The target is a PaaI family thioesterase from Sphingomonadaceae.

Target sequence: MAEALMQHEDILGLGRPPCSEALNSVILEADKEAGEVRMRFDAPMAFTSPRGTIQGGFVAAMVDEVIGIPVLVKSGGANAPLTLELSVTYINPVLPGRVYGEGQIIRMGRNIGFLEAQLYDEAGKLLVKATSTVKIGPAMIESAKQ

Starting antibody Fv, numbered sequentially along each chain: VH: QVQLQESGPGLVKPSETLSLTCTVSGFTDSNDKWHWVRQAPGKGLEWLGVIRYSGKATYNTPFTSRLTISVDTSKNQFSLKLSSVTAADTAVYYCARYQYFLIDHWGQGTLVTVSS VL: EIVLTQSPDFQSVTPKEKVTITCRASQSIEMFLHWYQQKPDQSPKLLIKHATELESGIPSRFSGSGSGTDFTLTINSLEAEDAATYYCQQVFRKPRTFGQGTKLEIK

In silico complex, binder last:
Amino acid sequence: MAEALMQHEDILGLGRPPCSEALNSVILEADKEAGEVRMRFDAPMAFTSPRGTIQGGFVAAMVDEVIGIPVLVKSGGANAPLTLELSVTYINPVLPGRVYGEGQIIRMGRNIGFLEAQLYDEAGKLLVKATSTVKIGPAMIESAKQ
Amino acid sequence: QVQLQESGPGLVKPSETLSLTCTVSGFTDSNDKWHWVRQAPGKGLEWLGVIRYSGKATYNTPFTSRLTISVDTSKNQFSLKLSSVTAADTAVYYCARYQYFLIDHWGQGTLVTVSS
Amino acid sequence: EIVLTQSPDFQSVTPKEKVTITCRASQSIEMFLHWYQQKPDQSPKLLIKHATELESGIPSRFSGSGSGTDFTLTINSLEAEDAATYYCQQVFRKPRTFGQGTKLEIK
């Protein structure tokens, strides 16, 4: 029985954004009480640099998704992060293929959240660490309808 | 190198609260998580829960009503309290470090016997 | 809750034999499976991490294989000191769970 894959809708009550499809992202585990998530990505060859590793901007996109999802999880999909700052430390090269991420809330107030995340390869090797500061707002805003 | 040491009373009476402390020394990282695991005599390993330095804890479902895990960051200590104990709670209790998808360090364990 | 089922529960083994212990997960846990050795009156000791990676300081006669739902711990040439109980553990989802254990004894 394959119960490992969770859809964004099943966890967050929101539709999956197109960027999540481009990153092949899947939520593997969500801990609402702790404000934590684990995600999986399948980084395509199309994101590689001439060195054959995933280009840093696409790595940042993966980490930005995993770092922000805990805000949605904690609020049951009611609130979403708007990125104000994302700081990414590239520790080891990210290769095409399977990438794992964990994201957690460091501190979250009513209007501002401080978040962190890490990326790992299939062997559990640390690839990336990141921090982010976000504005907290409603996930479904009226201006987004236009 | 991280080191973990469990401490607390070895004997607890039924219906009382079992209370243990895990003292952590050596290098730690803000991403470290601290697990409690127990093993009844002659039985397998049972995961009790996890806590972060932030104080956020997650418990195994059967224990959510009786178990509290807490942290004292000034002493670098993690504590376990299990209320309303019975003989079924007699076990060796381990604290352990979780990092990078893995429990990689265990304390020596401490036997707690629940008996009148 | 993810159930891990080990096989066998117990095996009496002869030194120099190849020993295989299996762990089957009730659902896919990808590579989030670890193997521990526990000798009497000792804490568990990590042997294999992430299904296949040998932990530093562990003899090369130990190896792990598998992914998804079916995992194997192999001891290629058993030594007397390998008499112990072996546990698999998953950390894919909370609660973290262990297999029931496999006890190896020397004949």

None of these binders was made or tested; their structures and binding effects are computed predictions.

## Mutant 1

Q: Light-chain E53, in CDR-L2, rests against target A123. Is there any binding benefit from E53→S?

A: No predicted benefit, and no harm. Serine only grazes A123, which suggests that this contact contributes little. The starting design remains the incumbent.

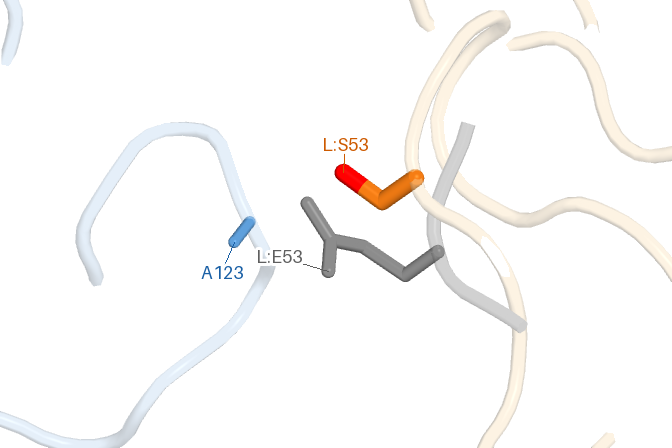
Light-chain E53→S beside target A123, with the old side chain gray, the new one orange and the target blue. Here and below, any dashes link polar atoms that lie close in one sampled model; the discussion ignores those that don't recur across predictions.

## Mutant 2

Q: Heavy-chain Y98, in CDR-H3, hydrogen-bonds to target R38. Would Y98→V be worth keeping?

A: No, predicted binding declines. Valine makes no lasting contact, and the pose shifts. A short, nonpolar side chain cannot supply the hydrogen bond, which probably helps position the antibody.

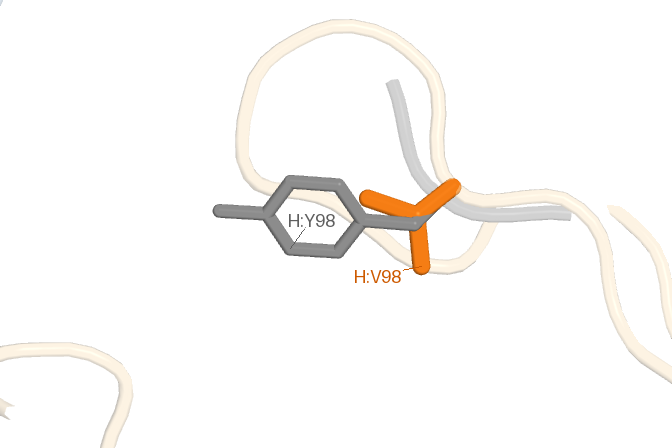
Heavy-chain Y98→V, with the old binder laid onto the new pose.

## Mutant 3

Q: Light-chain E30, in CDR-L1, forms salt bridges with target R40 and R98, and both packs against and hydrogen-bonds to target Y100. Is E30→S tolerated without loss of affinity?

A: No, predicted affinity falls sharply. Serine preserves the Y100 contacts, but the salt bridges vanish and the pose moves. The negative charge appears to be what matters.

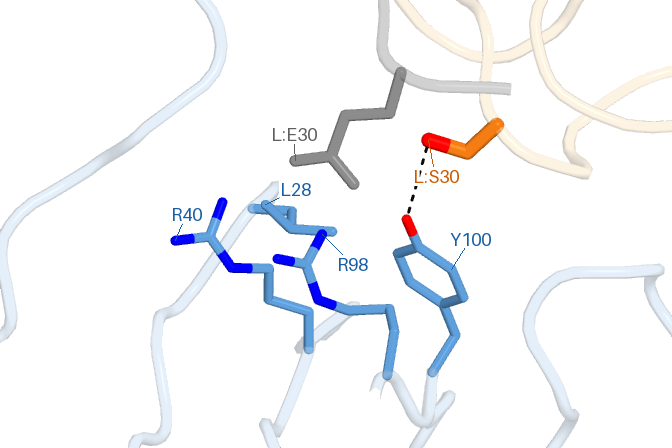
Light-chain E30→S with target R40, R98 and Y100.

## Mutant 4

Q: Heavy-chain L102, in CDR-H3, has no stable target contact. Light-chain R96, in CDR-L3, pairs with target E29 but lies near positively charged R38. Is heavy-chain L102→A / light-chain R96→Y predicted to strengthen or weaken binding?

A: Predicted to strengthen it, so this becomes the incumbent. A102 stays out of contact, and Y96 only brushes E29 and R38. Relief of repulsion may outweigh the lost salt bridge, though neither replacement is tried alone.

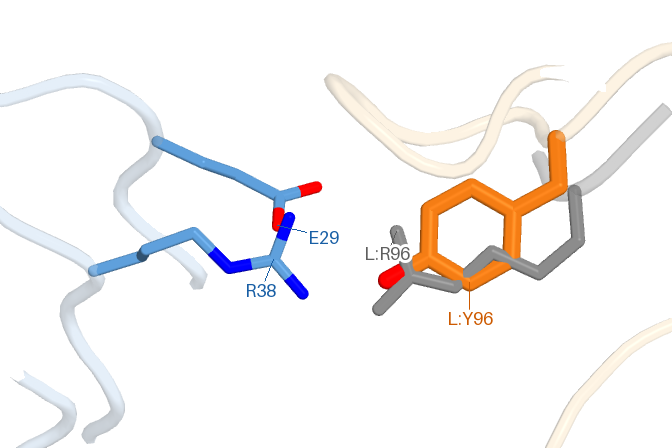
Light-chain R96→Y with target E29 and R38.

## Mutant 5

Q: Heavy-chain F101, in CDR-H3, lies against target R38, Y100, E102 and Y120. Does F101→L bring any binding benefit?

A: Yes, a predicted benefit, and it is carried forward. Leucine keeps only E102 and Y120, while heavy-chain K33 gains a salt bridge to E102 and heavy-chain R52 reaches target A34 and Q104. The smaller side chain may let neighboring loops settle better.

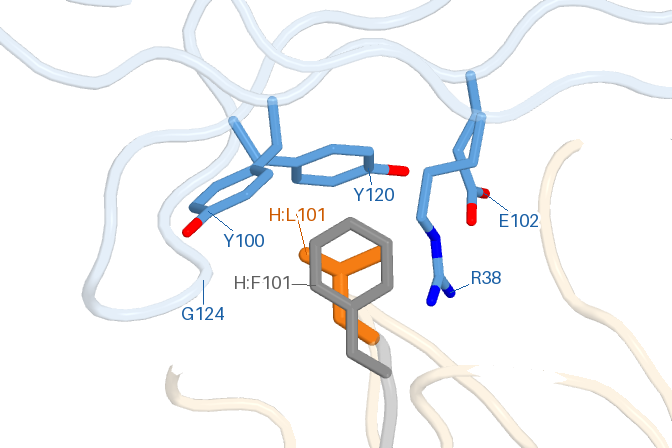
Heavy-chain F101→L among target R38, Y100, E102 and Y120.

## Mutant 6

Q: Heavy-chain L101 touches target E102 and Y120; light-chain M31, in CDR-L1, touches target Y100 and E122. Would L101→F / M31→D be worth adopting?

A: No, modelled binding declines steeply. Phenylalanine regains its earlier contacts, while aspartate trades methionine's packing for a negative charge beside E122. Repulsion probably compounds the cost of undoing the leucine replacement.

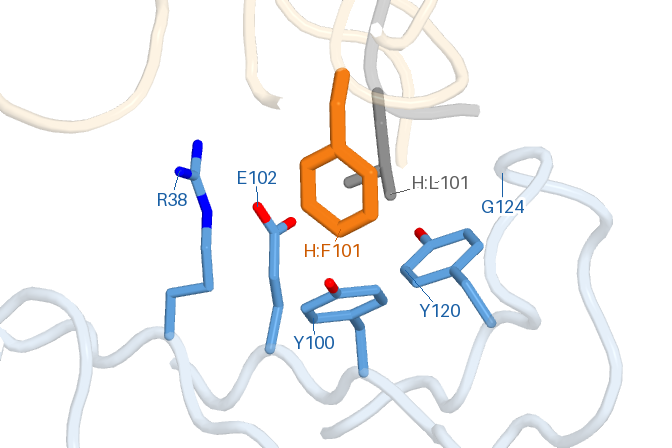
Heavy-chain L101→F among target R38, Y100, E102 and Y120.

## Mutant 7

Q: Starting from those same contacts, is heavy-chain L101→H / light-chain M31→H tolerated without loss of affinity?

A: No, a large loss is predicted. H101 merely skims target G124, and H31 hardly reaches target Y100 and E122. Polar rings seem poor substitutes for flexible nonpolar chains, though either site could be responsible.

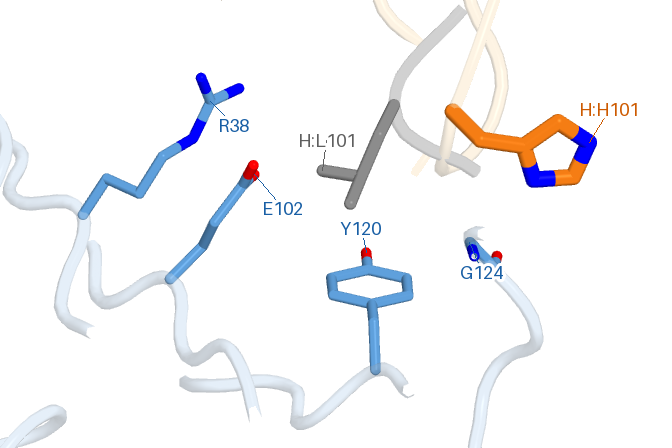
Heavy-chain L101→H with target E102, Y120 and G124.

## Mutant 8

Q: At the same two sites, is heavy-chain L101→Y / light-chain M31→N expected to strengthen or weaken binding?

A: Expected to weaken it greatly. Tyrosine touches the same residues as phenylalanine, and asparagine hydrogen-bonds to the backbone of target E122. These additions apparently cannot offset extra bulk at 101, lost methionine packing, or both.

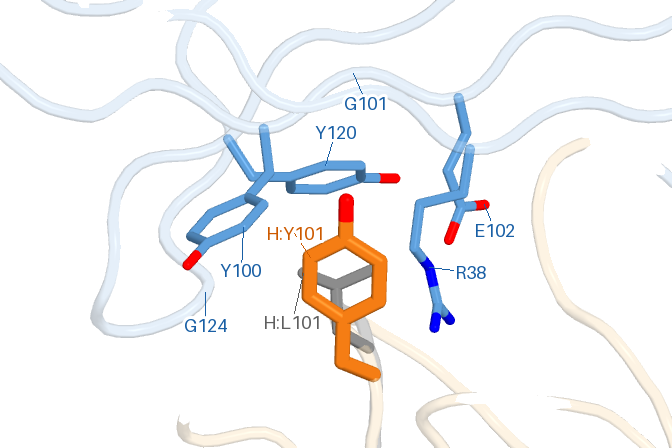
Heavy-chain L101→Y among target R38, Y100, E102 and Y120.

## Mutant 9

Q: Heavy-chain Y100 (CDR-H3) touches target L126. Light-chain F32 (CDR-L1) packs against target R38 and Y100, and light-chain R93 (CDR-L3) contacts target E29 and the L28 backbone. Any binding benefit from Y100→Q / F32→L / R93→K?

A: None; the set is a predicted liability. Q100 moves to target Y120, L32 loses R38, and K93 gives up the hydrogen bond to L28. Light-chain M31 also loses its packing. A looser light-chain fit is a plausible cause.

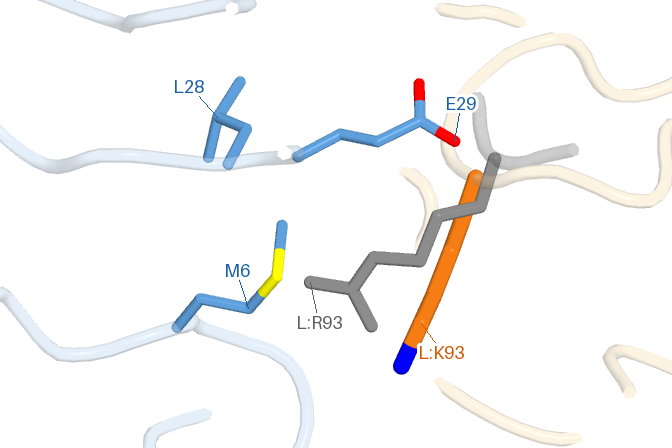
Light-chain R93→K with target M6, L28 and E29.

## Mutant 10

Q: Heavy-chain S54, in CDR-H2, lightly touches target I106. Would S54→D be worth keeping?

A: Not especially; computed binding barely changes, and the incumbent stands. Aspartate only brushes target I105 and I106, nonpolar residues that presumably offer its charge no partner.

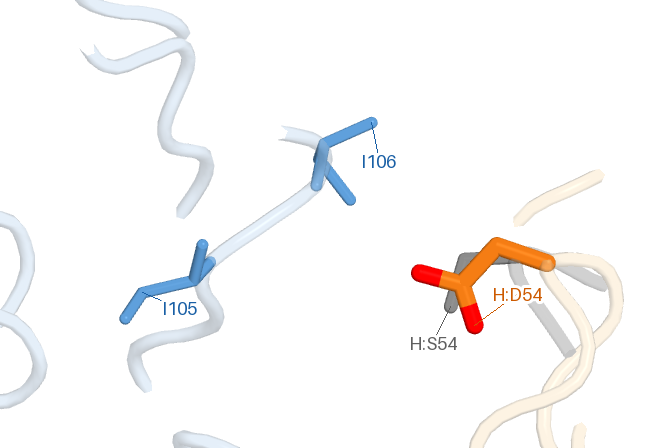
Heavy-chain S54→D beside target I105 and I106.

## Mutant 11

Q: In CDR-H2, heavy-chain K56 rests on target A34, which heavy-chain A57 grazes, and heavy-chain T58 hydrogen-bonds to target D31. Is K56→R / A57→S / T58→S tolerated?

A: Yes, with predicted affinity about unchanged, but it is not adopted. S58 keeps the hydrogen bond, and S57 makes no lasting contact. R56 gains target I105 but approaches the target's positive K74, while heavy-chain R52 loses its backbone hydrogen bonds. Gains and losses may cancel.

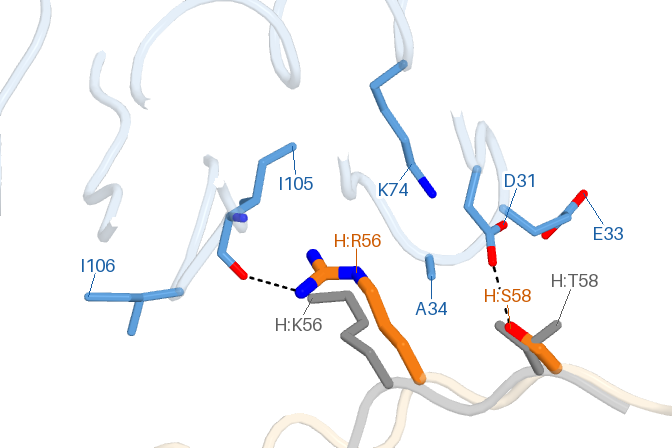
Heavy-chain K56→R / T58→S with target D31, A34, K74 and I105.

## Mutant 12

Q: Heavy-chain S54, K56 and Y100 lie by target I106, A34 and L126, respectively. Is S54→T / K56→S / Y100→H predicted to strengthen or weaken binding?

A: Predicted to strengthen it, and all three join the incumbent. T54 packs against I106, S56 retains A34, and H100 touches both target Y120 and L126. Threonine's added methyl and histidine's compact ring may fit better, but the credit cannot be divided.

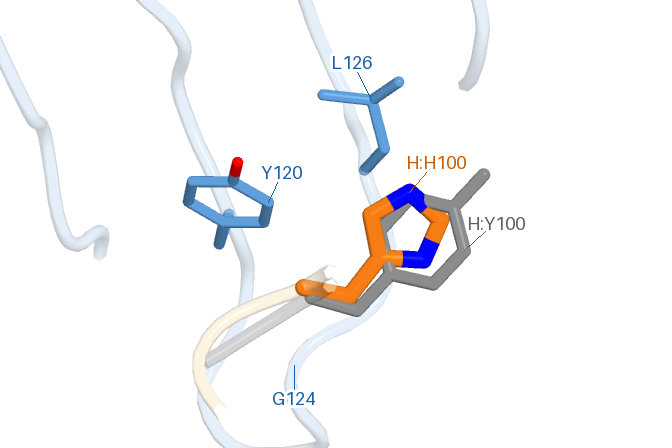
Heavy-chain Y100→H with target Y120, G124 and L126.

## Mutant 13

Q: Heavy-chain Y53 (CDR-H2) skims target I106 and E116, light-chain E53 touches target A123, and the backbone of light-chain V91 (CDR-L3) hydrogen-bonds to target R38. Any binding benefit from Y53→S / E53→I / V91→T?

A: Neither benefit nor harm is predicted, so the incumbent stays. S53 drops a marginal contact, I53 keeps A123, and T91 keeps the backbone bond, which probably depends little on the side chain.

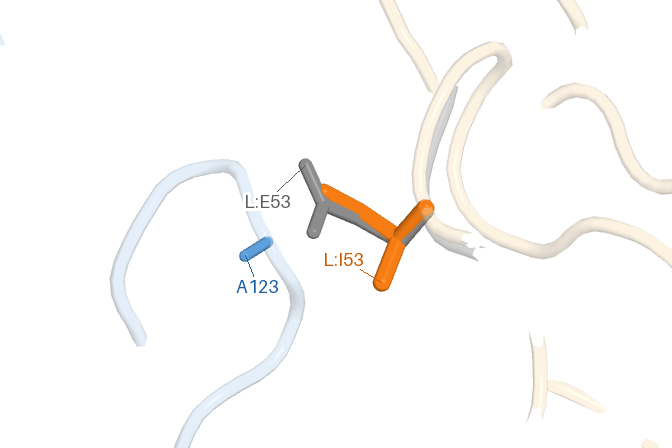
Light-chain E53→I beside target A123.

## Mutant 14

Q: Heavy-chain Y98 hydrogen-bonds to target R38, which light-chain Y96 just brushes. Would Y98→A / Y96→E be worth adopting?

A: No, predicted binding declines. Neither new residue holds a contact, even though glutamate could in principle attract R38. As with valine at 98, the missing hydrogen bond is a likely contributor.

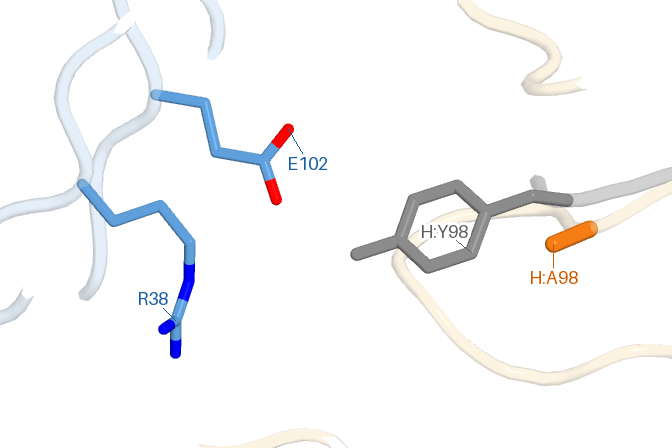
Heavy-chain Y98→A with target R38 and E102.

## Mutant 15

Q: Heavy-chain D32 (CDR-H1) has no stable target contact, and heavy-chain L101 touches target E102 and Y120. Is D32→S / L101→F tolerated without loss of affinity?

A: No, computed affinity drops. S32 remains out of contact, and F101 again adds target R38 and Y100, but salt bridges to target K129 and R98 disappear. This fits a preference for leucine, although serine may contribute.

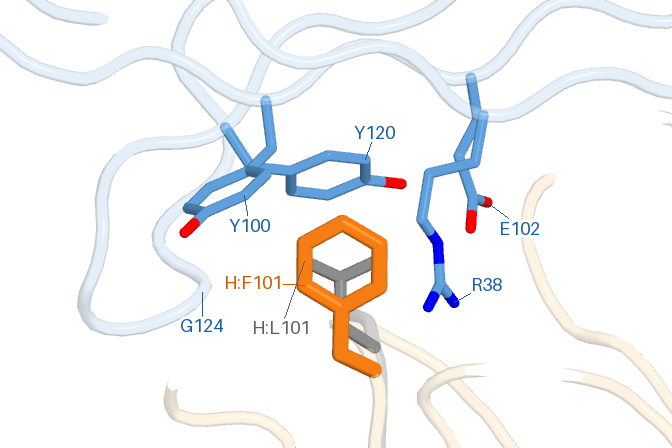
Heavy-chain L101→F with target R38, Y100, E102 and Y120.

## Mutant 16

Q: Heavy-chain R52 (CDR-H2) pairs with target E36, touches Q104 and hydrogen-bonds to the A34 and I105 backbones. Heavy-chain T58 bonds to target D31, and light-chain F32 touches target R38 and Y100. Should R52→K / T58→R / F32→I strengthen or weaken binding?

A: It is predicted to weaken binding severely. R58 gains salt bridges to target D31 and E33, but K52 keeps only E36, and I32 loses R38. Arginine's branched hydrogen bonding at 52 and the ring at 32 may both be missed.

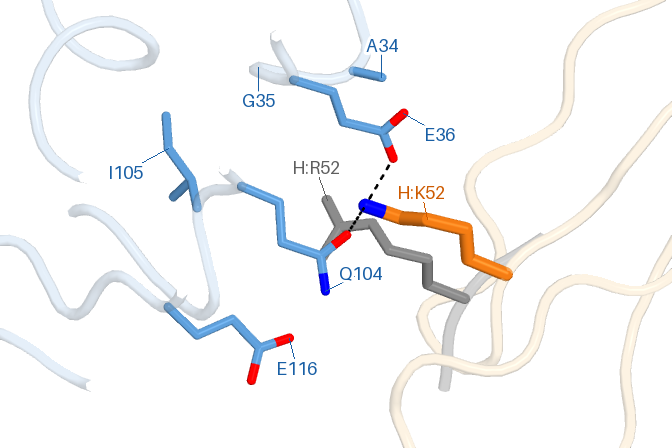
Heavy-chain R52→K with target A34, E36, Q104 and I105.

## Mutant 17

Q: Heavy-chain N31 (CDR-H1) hydrogen-bonds to target E116 and K129 and touches Q118; heavy-chain R52 has the contacts just described. Any binding benefit from N31→S / R52→E?

A: None; the pair is a predicted liability. Serine makes only glancing contacts, and glutamate faces the like charge of target E36. Repulsion and lost hydrogen bonds probably both count.

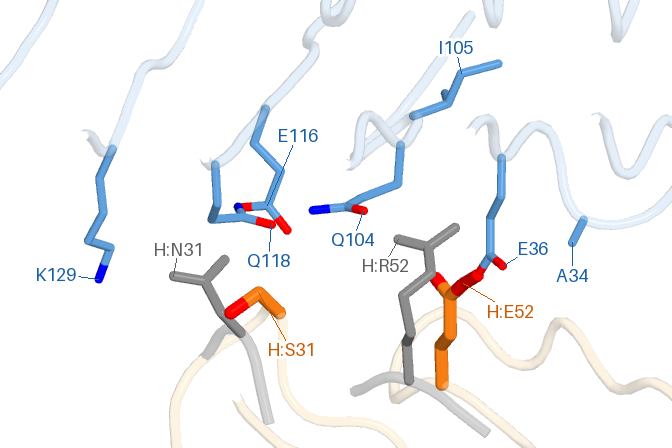
Heavy-chain N31→S / R52→E with target E36, E116, Q118 and K129.

## The resulting design

The overall best is mutant 12, predicted to bind far better than the start. It carries heavy-chain S54→T / K56→S / Y100→H / F101→L / L102→A and light-chain R96→Y.

Final sequence: VH: QVQLQESGPGLVKPSETLSLTCTVSGFTDSNDKWHWVRQAPGKGLEWLGVIRYTGSATYNTPFTSRLTISVDTSKNQFSLKLSSVTAADTAVYYCARYQHLAIDHWGQGTLVTVSS VL: EIVLTQSPDFQSVTPKEKVTITCRASQSIEMFLHWYQQKPDQSPKLLIKHATELESGIPSRFSGSGSGTDFTLTINSLEAEDAATYYCQQVFRKPYTFGQGTKLEIK

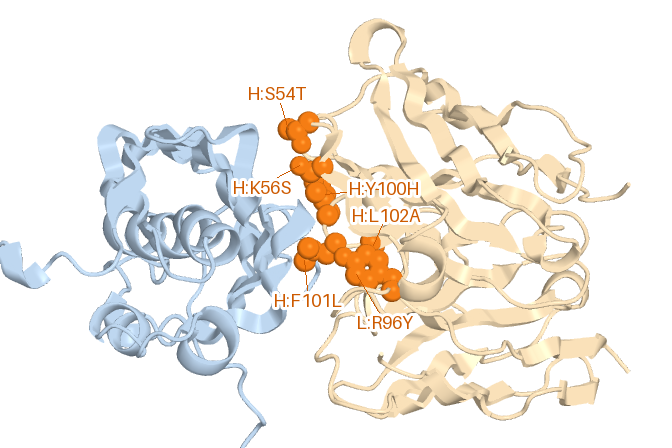
The final complex, with the target pale blue, the binder pale orange and the changed side chains as orange spheres.

## What this target wants

Single replacements give the clearest lessons. The predictions favor an acidic side chain at light-chain 30 facing target R40 and R98, a hydrogen-bonding tyrosine at heavy-chain 98 reaching target R38, and leucine over phenylalanine at heavy-chain 101, despite its fewer contacts.

Combined replacements suggest, less firmly, keeping heavy-chain R52 for target E36 and the nearby backbone, and light-chain M31 and F32 for nonpolar packing around target Y100. Heavy-chain T54, S56 and H100 are favored as a group, as is heavy-chain A102 with light-chain Y96. Light-chain 53 tolerates variety.

The predictions argue against rings at heavy-chain 101 and polar residues at light-chain 31. They also tend to disfavor like charges beside target E36, R38 or E122.